Side-chain swaps in a minibinder directed at OsmC

The target was the bacterial osmotically inducible protein OsmC: MSTEIEVSFPGNLKVEAKIGEFIIPTDQPEKSGGDGSAPTPFNLFAASIVTCAGFFAIKFCRTRDIATDGMKLKMNYDWDKETKRYAKMTMQLTLPDNFPAKYQTPLLRALDQCLVMEHIHNPPEFETSIVSS

The starting design was an 89-residue minibinder: GKSLKEVIEELFELARKYKDNAEEFVKKADEVLEEVYKERVKKGSNFFGNYEEKQKNYSILLFLMVELLEAVDEGKNIEDVIEELRKKV

Co-folded model of the target and the binder:
């Protein structure tokens, strides 16, 4: 089954993605000529990583009937001026009160199942073409 | 590098060795899974096969780690648990 994402250009530097019924807006900061109205495409890249890890955290907990109230997952990433990239991304998992201590380590390993991170480690091929309508 | 079968046996041996100490078992099993993950993500690695096989095999190891941890923590007969787990993997 092929998945399609189509983008539209609603004005200025905005680019909006449609995935089925879902609409995902993107923009650029004002200092870059945008309106600052939505996350950048790179913000969505980072968000895809942390939400994918979050999915495996929730799945692990549900399989073990562990309550997730109060669980938080955060990611930080900063621009590295020397290498001119976001050279390091760190995630911090906050566990709920009374989280069973024995499951803490396996929970962290469950995040390693993230398909998004796997595609970063073993990237897909990219191919772009121009088509006429 | 190690085969999936060798890593599975390594986890079983850890459960035998630390059958009375769930905290130490999970610490040692984590070291095993960390090494597997490092080998899996190396550029150009064919460790544990193609992409789909790598994902499946890692999920098997995580499943075993958790099942063995629960068995150790609950004081189950580790040899009985290992025998049942062999049938599943």
């Amino acid at each position: 089954m092929s998945t399609e994402i189509e983008v539209s250009f609603p004005g200025n530097l905005k680019v909006e993605a449609k995935i089925g019924e879902f609409i995902i807006p993107t923009d650029q900061p004002e200092k870059s000529g945008g309106d600052g109205s939505a996350p950048t495409p790179f913000n969505l890249f980072a968000a895809s990583i942390v939400t994918c890890a979050g999915f495996f955290a929730i799945k692990f907990c549900r399989t073990r009937d562990i309550a997730t109230d109060g669980m938080k997952l955060k990611m930080n990433y900063d621009w590295d001026k020397e290498t001119k990239r976001y050279a390091k991304m760190t995630m911090q998992l906050t566990l709920p009160d009374n989280f069973p201590a024995k499951y803490q380590t396996p929970l962290l390993r469950a995040l390693d199942q993230c398909l998004v991170m796997e595609h970063i480690h073993n990237p897909p091929e990219f191919e772009t073409s121009i088509v006429s309508s | 590098g190690k085969s999936l079968k060798e890593v599975i046996e390594e986890l079983f041996e850890l459960a035998r060795k630390y059958k009375d100490n769930a905290e130490e078992f999970v610490k040692k099993a984590d070291e095993v899974l960390e090494e597997v993950y490092k080998e899996r993500v190396k550029k150009g690695s064919n460790f544990f096969g193609n992409y789909e096989e790598k994902q499946k095999n890692y999920s098997i190891l995580l499943f075993l780690m958790v099942e063995l941890l629960e068995a150790v923590d609950e004081g189950k007969n580790i040899e009985d648990v290992i025998e049942e787990l062999r049938k599943k993997v």

The site was a mostly helical surface comprising target residues F60, R64 and much of the stretch from K102 to N122. Basic R64 and K102 lay at one end, T105, P106 and R109 in the middle, and D112, L115, E118, H119 and H121 toward the other end. The binder faced it with helix 2 (including positions 26 to 41) and helix 3 (including 51 to 73). Below, F60, R64 and all residues numbered above 100 are the target's, and the rest are the binder's unless stated otherwise.

All structures and binding outcomes described here were computed predictions, not measurements. Each variant was built on and compared with the best design so far, called the incumbent.

The first variant combined L33->W, Y51->L and E70->F. L33 had rested against R109, Y51 against L115, E118 and H119, and E70 had bonded to R64 and Y103. By the model's reckoning, it was a weaker binder than the starting design. W33 gained a hydrogen bond to D112, but L51 lost the tyrosine's bond to H119 and F70 only grazed Y103. The lost polar contacts may have outweighed the gain.

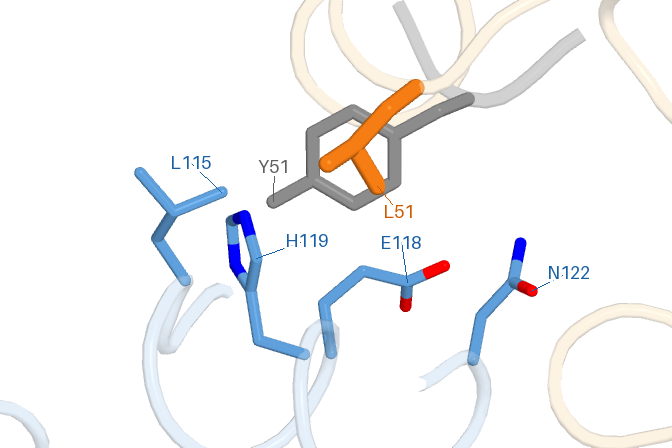
Y51->L, with the old side chain in gray, the new one in orange, and target L115, E118, H119 and N122 in blue. Dashes in these pictures mark polar contacts in a single prediction; a bond that most other predictions lack is treated as absent in the text.

Q55->K, L62->M and L69->A all fell in helix 3. Q55 had brushed Q113, L62 had sat against R109, A110 and Q113, and L69 against K102. Once these swaps were made, the binder was predicted to bind far more loosely. It could not be placed reliably on the target, so no contacts were available to explain why.

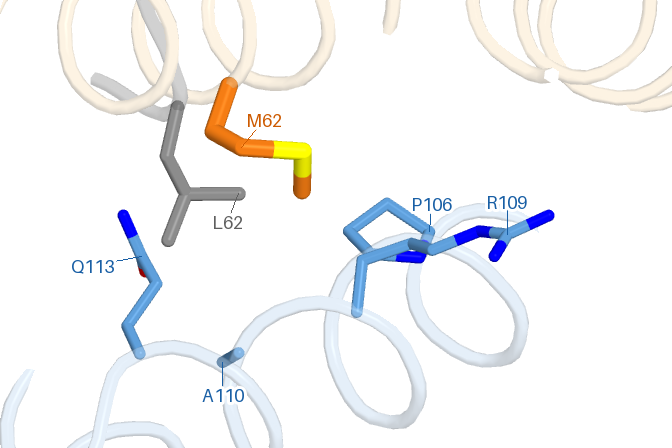
L62->M beside target P106, R109, A110 and Q113.

L33->A and E34->P replaced two neighbors of R109, the glutamate salt-bridged to it, while Y51->F removed the hydroxyl bonded to H119. With these swaps, the modelled binder gripped the target worse. Neither A33 nor P34 kept a steady contact, whereas F51 still lay on L115, E118 and H119. Lost contacts with R109 and a proline straining helix 2 were plausible causes.

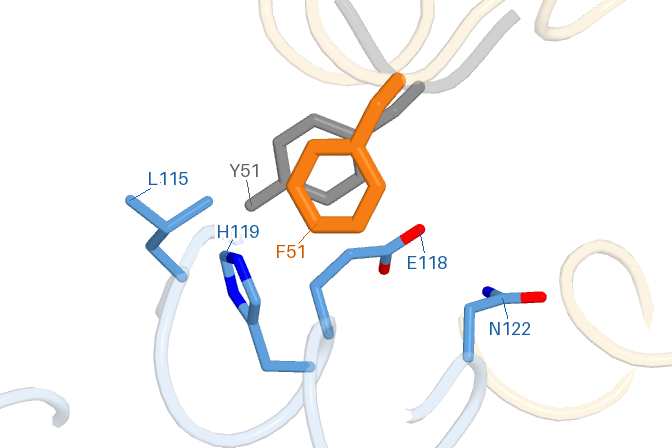
Y51->F beside target L115, E118, H119 and N122.

Next came L33->E, M65->Y and E70->A, at residues that had touched R109, P106, and R64 and Y103, respectively. Following these swaps, the complex was computed to be less stable. E33 met R109 without forming a salt bridge, and Y65 stayed on P106. A70 hardly reached its former partners and Y58 lost its hydrogen bond to D112, either of which may have contributed.

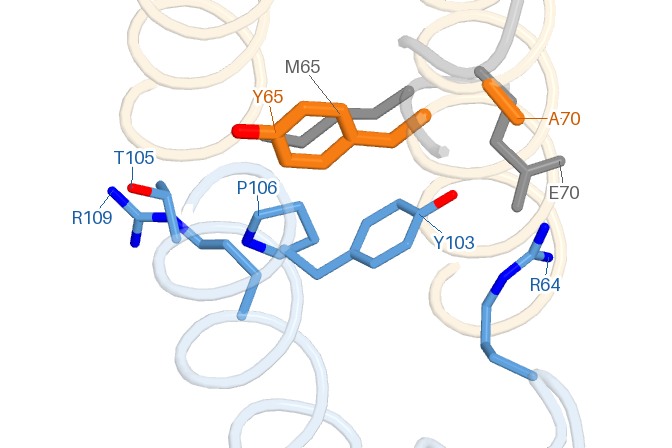
M65->Y and E70->A with target R64, Y103, T105, P106 and R109.

The binder was then altered by R40->K, V66->K and D73->Y. R40 had bonded to E118 and the D112 backbone, V66 had nestled among F60, R64 and P106, and D73 had paired with K102. Its predicted grip was thereby greatly loosened, and no dependable binding mode emerged. A lysine forced into a largely nonpolar niche beside R64 was one possible cause, though the swaps were not separated.

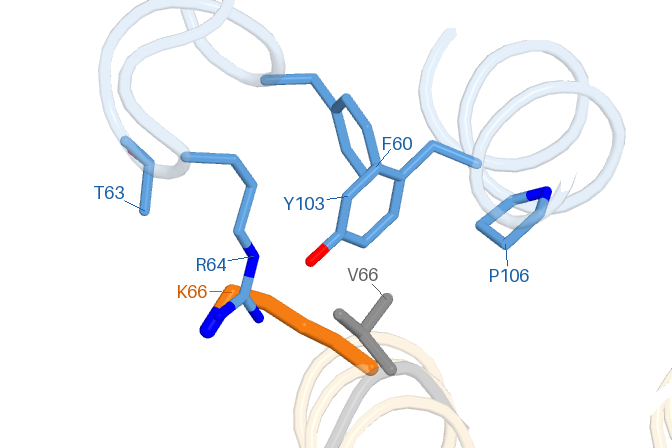
V66->K laid onto the earlier design's pose, near target F60, R64, Y103 and P106.

R40->I, L69->F and E70->K changed the arginine paired with E118, the leucine on K102 and the glutamate paired with R64. This variant probably bound worse, according to the model. Both salt bridges disappeared, and K70 brought a positive charge close to K102. The contacts of F69 with A101 and K102, and a new bridge from K54 to E118, apparently did not compensate.

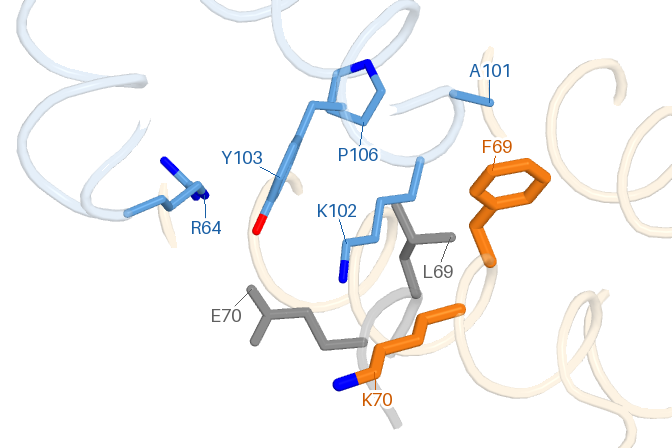
L69->F and E70->K with target R64, A101, K102, Y103 and P106.

In V26->Q, M65->F and E70->H, the valine had touched T105 and P106, the methionine P106, and the glutamate R64 and Y103. The model judged this variant a weaker binder than the incumbent. Q26 kept only T105, F65 covered T105 and P106, and H70 hydrogen-bonded to K102 and Y103 without bridging to R64. Reduced nonpolar packing at 26 or the missing charge at 70 could have been responsible.

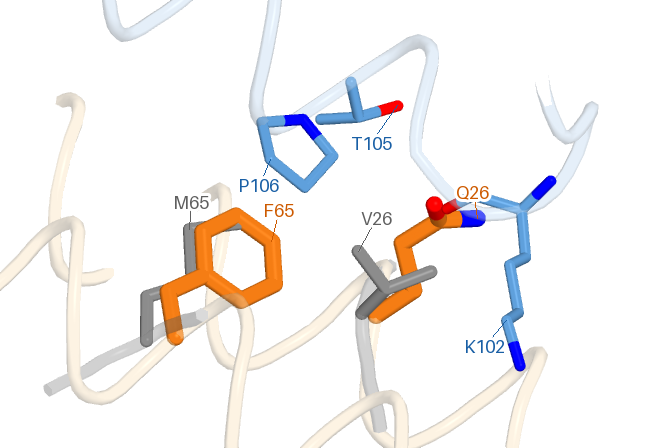
V26->Q and M65->F with target K102, T105 and P106.

V26->I, E34->K and Y51->F altered the valine on T105 and P106, a salt-bridge partner of R109, and the tyrosine bonded to H119. With these in place, the binder was predicted to bind more tightly, and the variant became the incumbent. I26 kept both contacts, F51 additionally reached N122, and Y58 and M65 gained contacts with R109, although K34 put a like charge near it. Better nonpolar packing may have offset that repulsion. Y51->F had also appeared in a weaker variant, so it did not ensure a gain.

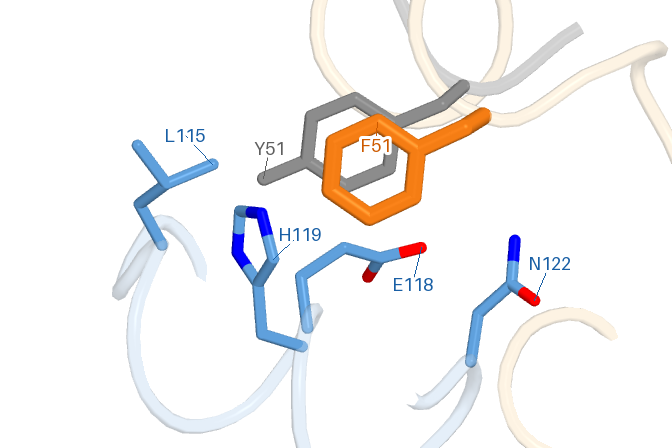
Y51->F among target L115, E118, H119 and N122.

On this background, V41->H, S59->H and E70->V replaced residues that had contacted H121, Q113, and R64 and Y103, respectively. With them, the modelled binder gripped the target about the same, and the incumbent was retained. H41 added a hydrogen bond to E118, H59 kept the bond to Q113, and V70 leaned on Y103. The bridge from position 70 to R64 thus seemed dispensable here, perhaps because H41 made up for it.

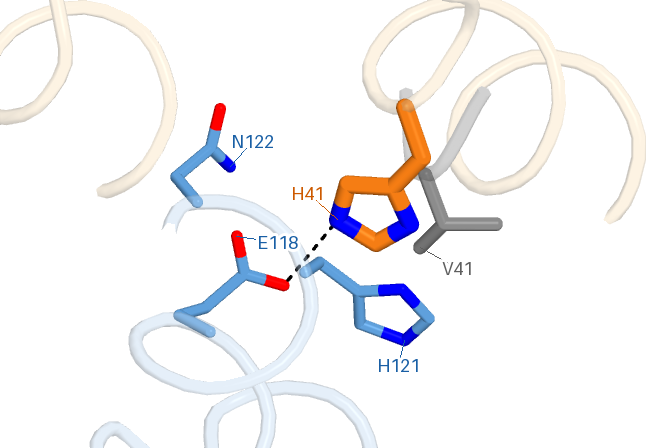
V41->H with target E118, H121 and N122.

The following variant carried Y37->K, F51->Y and L62->D. Y37 had touched D112 and bonded to H121, F51 had covered the patch around L115, and L62 had lain on R109, A110 and Q113. After these swaps, the computed complex was far less stable. K37 and D62 formed salt bridges with D112 and R109, respectively, while Y51 lost N122. Stripping water from an aspartate at the center of the interface probably cost more than its pairing returned.

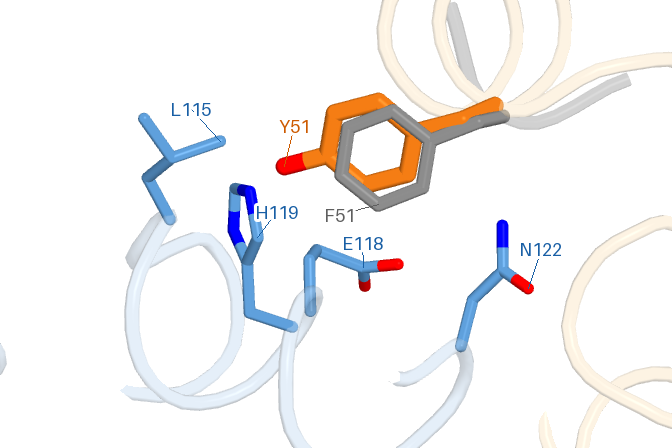
F51->Y beside target L115, E118, H119 and N122.

K34->Y, V41->L and D73->E altered the binder where it had met R109, H121 and K102, respectively. Its modelled grip was thereby loosened. Y34 only skimmed R109, while L41 and E73 preserved the earlier contacts, and Y37 lost its hydrogen bond to H121. These modest changes did not clearly explain the result.

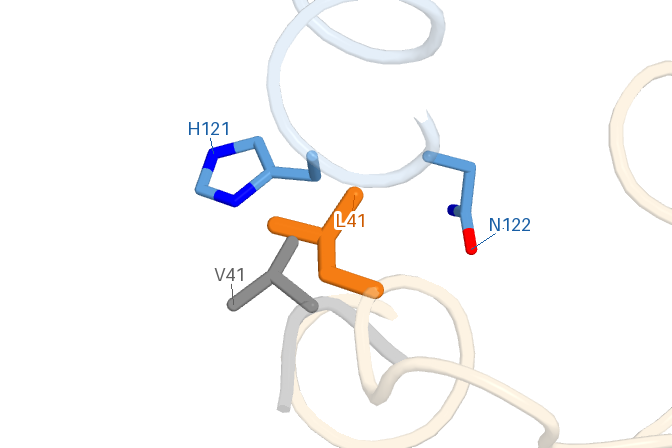
V41->L with target H121 and N122.

I26->N, F51->Y and E70->W changed residues that had rested on T105 and P106, on the L115 patch, and on R64 and Y103. The prediction was that this variant probably bound worse. N26 made only glancing contacts, Y51 retained L115 alone, and W70 lay against K102 and Y103 with no salt bridge. Thinner packing at both 26 and 51 was a reasonable explanation.

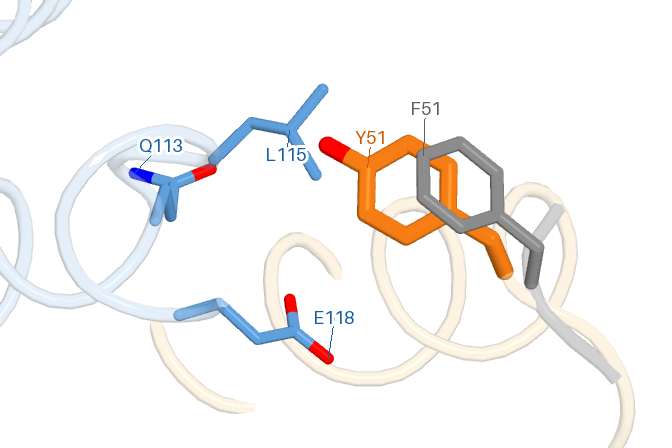
F51->Y with the old binder laid onto the new pose, near target Q113, L115 and E118.

V41->F, Y58->K and E70->N were made together. V41 had touched H121, Y58 had bonded to the R109 backbone while lying across D112 and Q113, and E70 had bridged to R64. By the model's estimate, this was a weaker binder than the incumbent. F41 stayed on H121, K58 paired with E118, and N70 bonded to K102 and Y103. S59 and L62 both lost hold of Q113, suggesting that the new polar contacts came at the expense of the central fit.

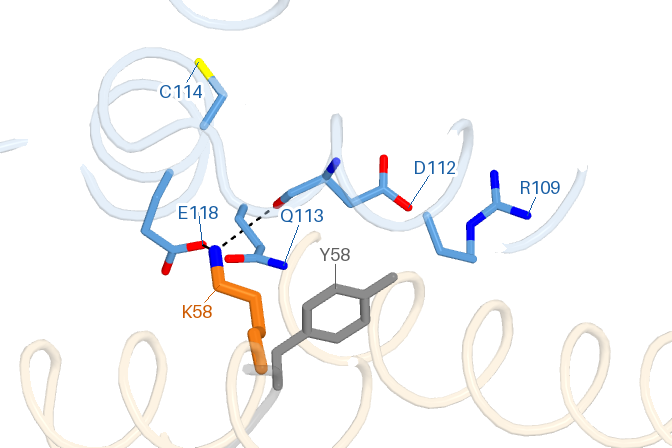
Y58->K with target R109, D112, Q113 and E118.

L33->M, V41->L and M65->F exchanged nonpolar residues that had touched R109, H121, and P106 and R109, respectively. Once they were introduced, the binder was expected to bind more tightly, and this variant became the incumbent. M33 and L41 kept their partners, F65 covered T105 and P106, and V66 gained Y103, although a few contacts elsewhere lapsed. A fuller fit around P106 may have helped. L41 and F65 had each occurred in a weaker variant, however, so the credit went to the combination.

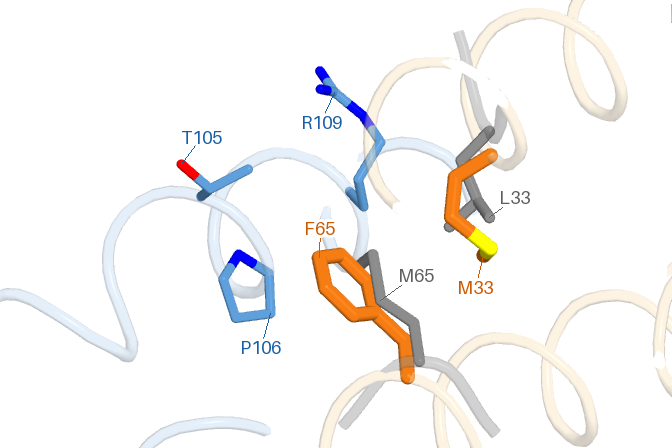
M65->F and L33->M with target T105, P106 and R109.

The new incumbent received R40->N, L69->F and E70->R. R40 had held D112 and E118, L69 had touched K102 and P106, and E70 had held R64 and Y103. With these swaps, the binder gripped far worse in the model. N40 made no lasting contact, F69 traded P106 for Y103, and R70 scarcely reached Y103. Removing salt bridges at both ends, while adding positive charge at the basic one, probably contributed.

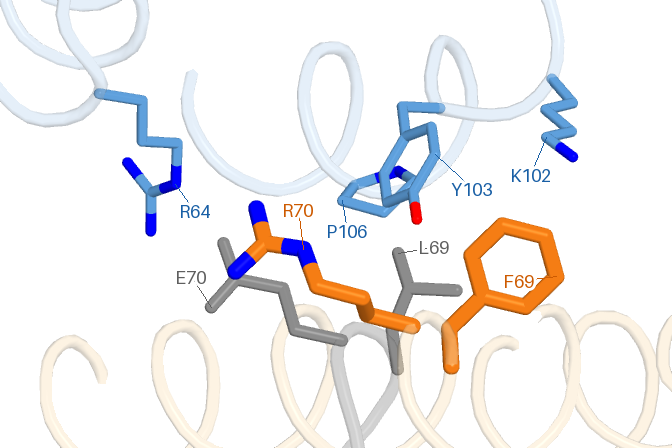
L69->F and E70->R with target R64, K102, Y103 and P106.

Y58->N, L69->A and E70->A shortened side chains that had engaged R109, D112 and Q113, then K102 and P106, then R64 and Y103. Following the swaps, the predicted complex was less stable. N58 and A69 barely reached the target, and A70 touched only K102. A new salt bridge from E74 to K102 seemingly could not replace the lost packing and bonds.

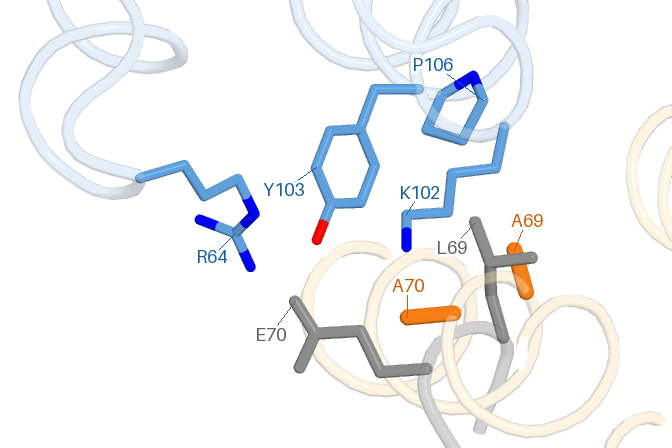
E70->A and L69->A with target R64, K102, Y103 and P106.

The binder was also altered by D30->R, L62->I and D73->N. The aspartates had bridged to R109 and K102, respectively, and L62 had sat on R109 and A110. Its computed grip was thereby sharply loosened, leaving no trustworthy pose. Removing two acids and setting an arginine opposite R109 plausibly spoiled the charge match, although the differently branched isoleucine may also have fitted poorly.

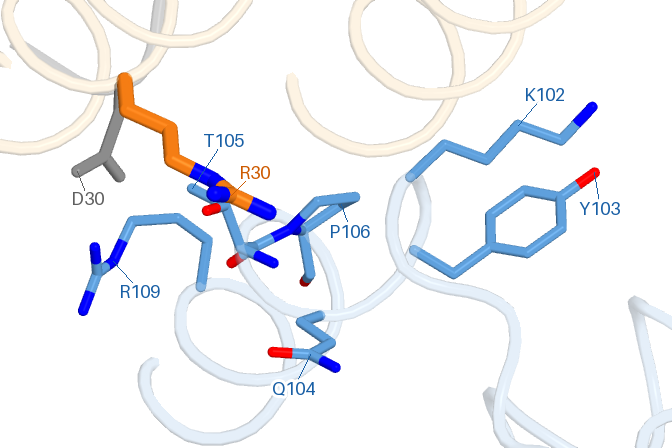
D30->R laid onto the earlier design's pose, near target K102, T105, P106 and R109.

K34->P, F51->H and L69->I replaced the lysine on R109, the ring on L115, E118 and H119, and the leucine on K102 and P106. As modelled, this variant probably bound worse. I69 kept its contacts, but P34 hardly met R109, and H51 bonded to E118 while giving up L115 and H119. The smaller, more polar ring and a proline within helix 2 were both likely liabilities.

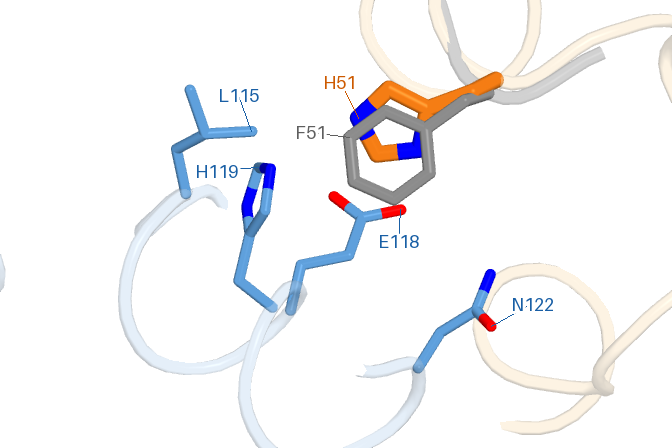
F51->H beside target L115, E118, H119 and N122.

R40->K, Y58->R and L69->F changed the arginine bonded to D112 and E118, the tyrosine spanning R109, D112 and Q113, and the leucine on K102 and P106. The model rated this variant a far weaker binder than the incumbent. K40 kept the E118 bridge but not the bond to the D112 backbone, R58 made only slight contact, and F69 again traded P106 for Y103. The loss of two backbone hydrogen bonds and of the tyrosine's packing may explain the drop.

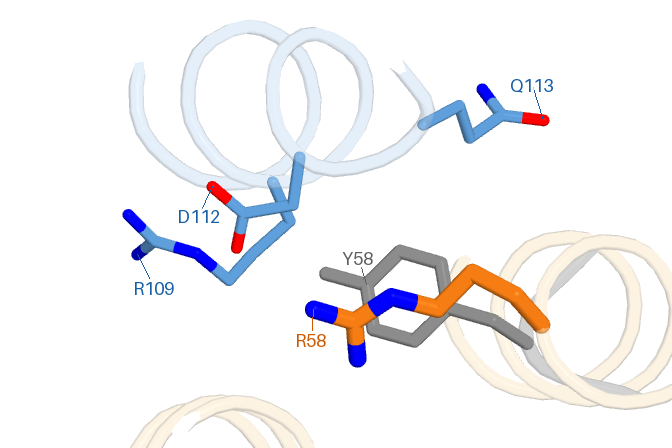
Y58->R with target R109, D112 and Q113.

The best design overall carried V26->I, E34->K and Y51->F together with L33->M, V41->L and M65->F. It had a confidently modelled interface and was predicted to bind better than the start. Its sequence was: GKSLKEVIEELFELARKYKDNAEEFIKKADEVMKEVYKERLKKGSNFFGNFEEKQKNYSILLFLFVELLEAVDEGKNIEDVIEELRKKV

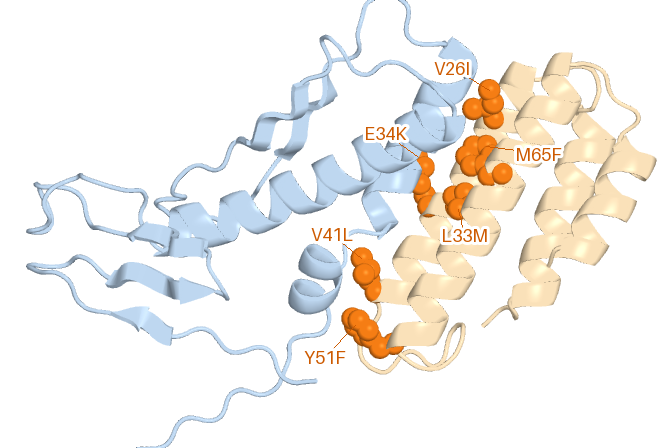
The final complex, with the target in pale blue, the binder in pale orange, and side chains that differ from the start as orange spheres.

Because swaps always came in groups, the preferences of single positions remained inferences. The predictions favored nonpolar side chains along the target's helical face: I26 and F65 around T105, M33 and L62 against R109, a compact V66 among F60, R64, Y103 and P106, and L69 on K102 and P106. At the other end they favored L41 on H121 and phenylalanine at 51 over L115, E118 and H119.

Around this packing, they favored R40 bonded to E118 and the D112 backbone, tyrosines at 37 and 58 against D112, and acids facing the basic residues, with D30 at R109, D73 at K102, and E67 (never varied) and E70 at R64. Not every salt bridge was needed, since the one from E34 was lost in an improved design and the one from E70 in an equivalent design. The predictions disfavored variants with charge at 62 or 66, polar residues at 26, proline at 34, positive charge at 30 or 70, or any tested replacement of R40, Y58 or L69. Overall, they favored modest refinement of nonpolar contacts with the main polar anchors left in place.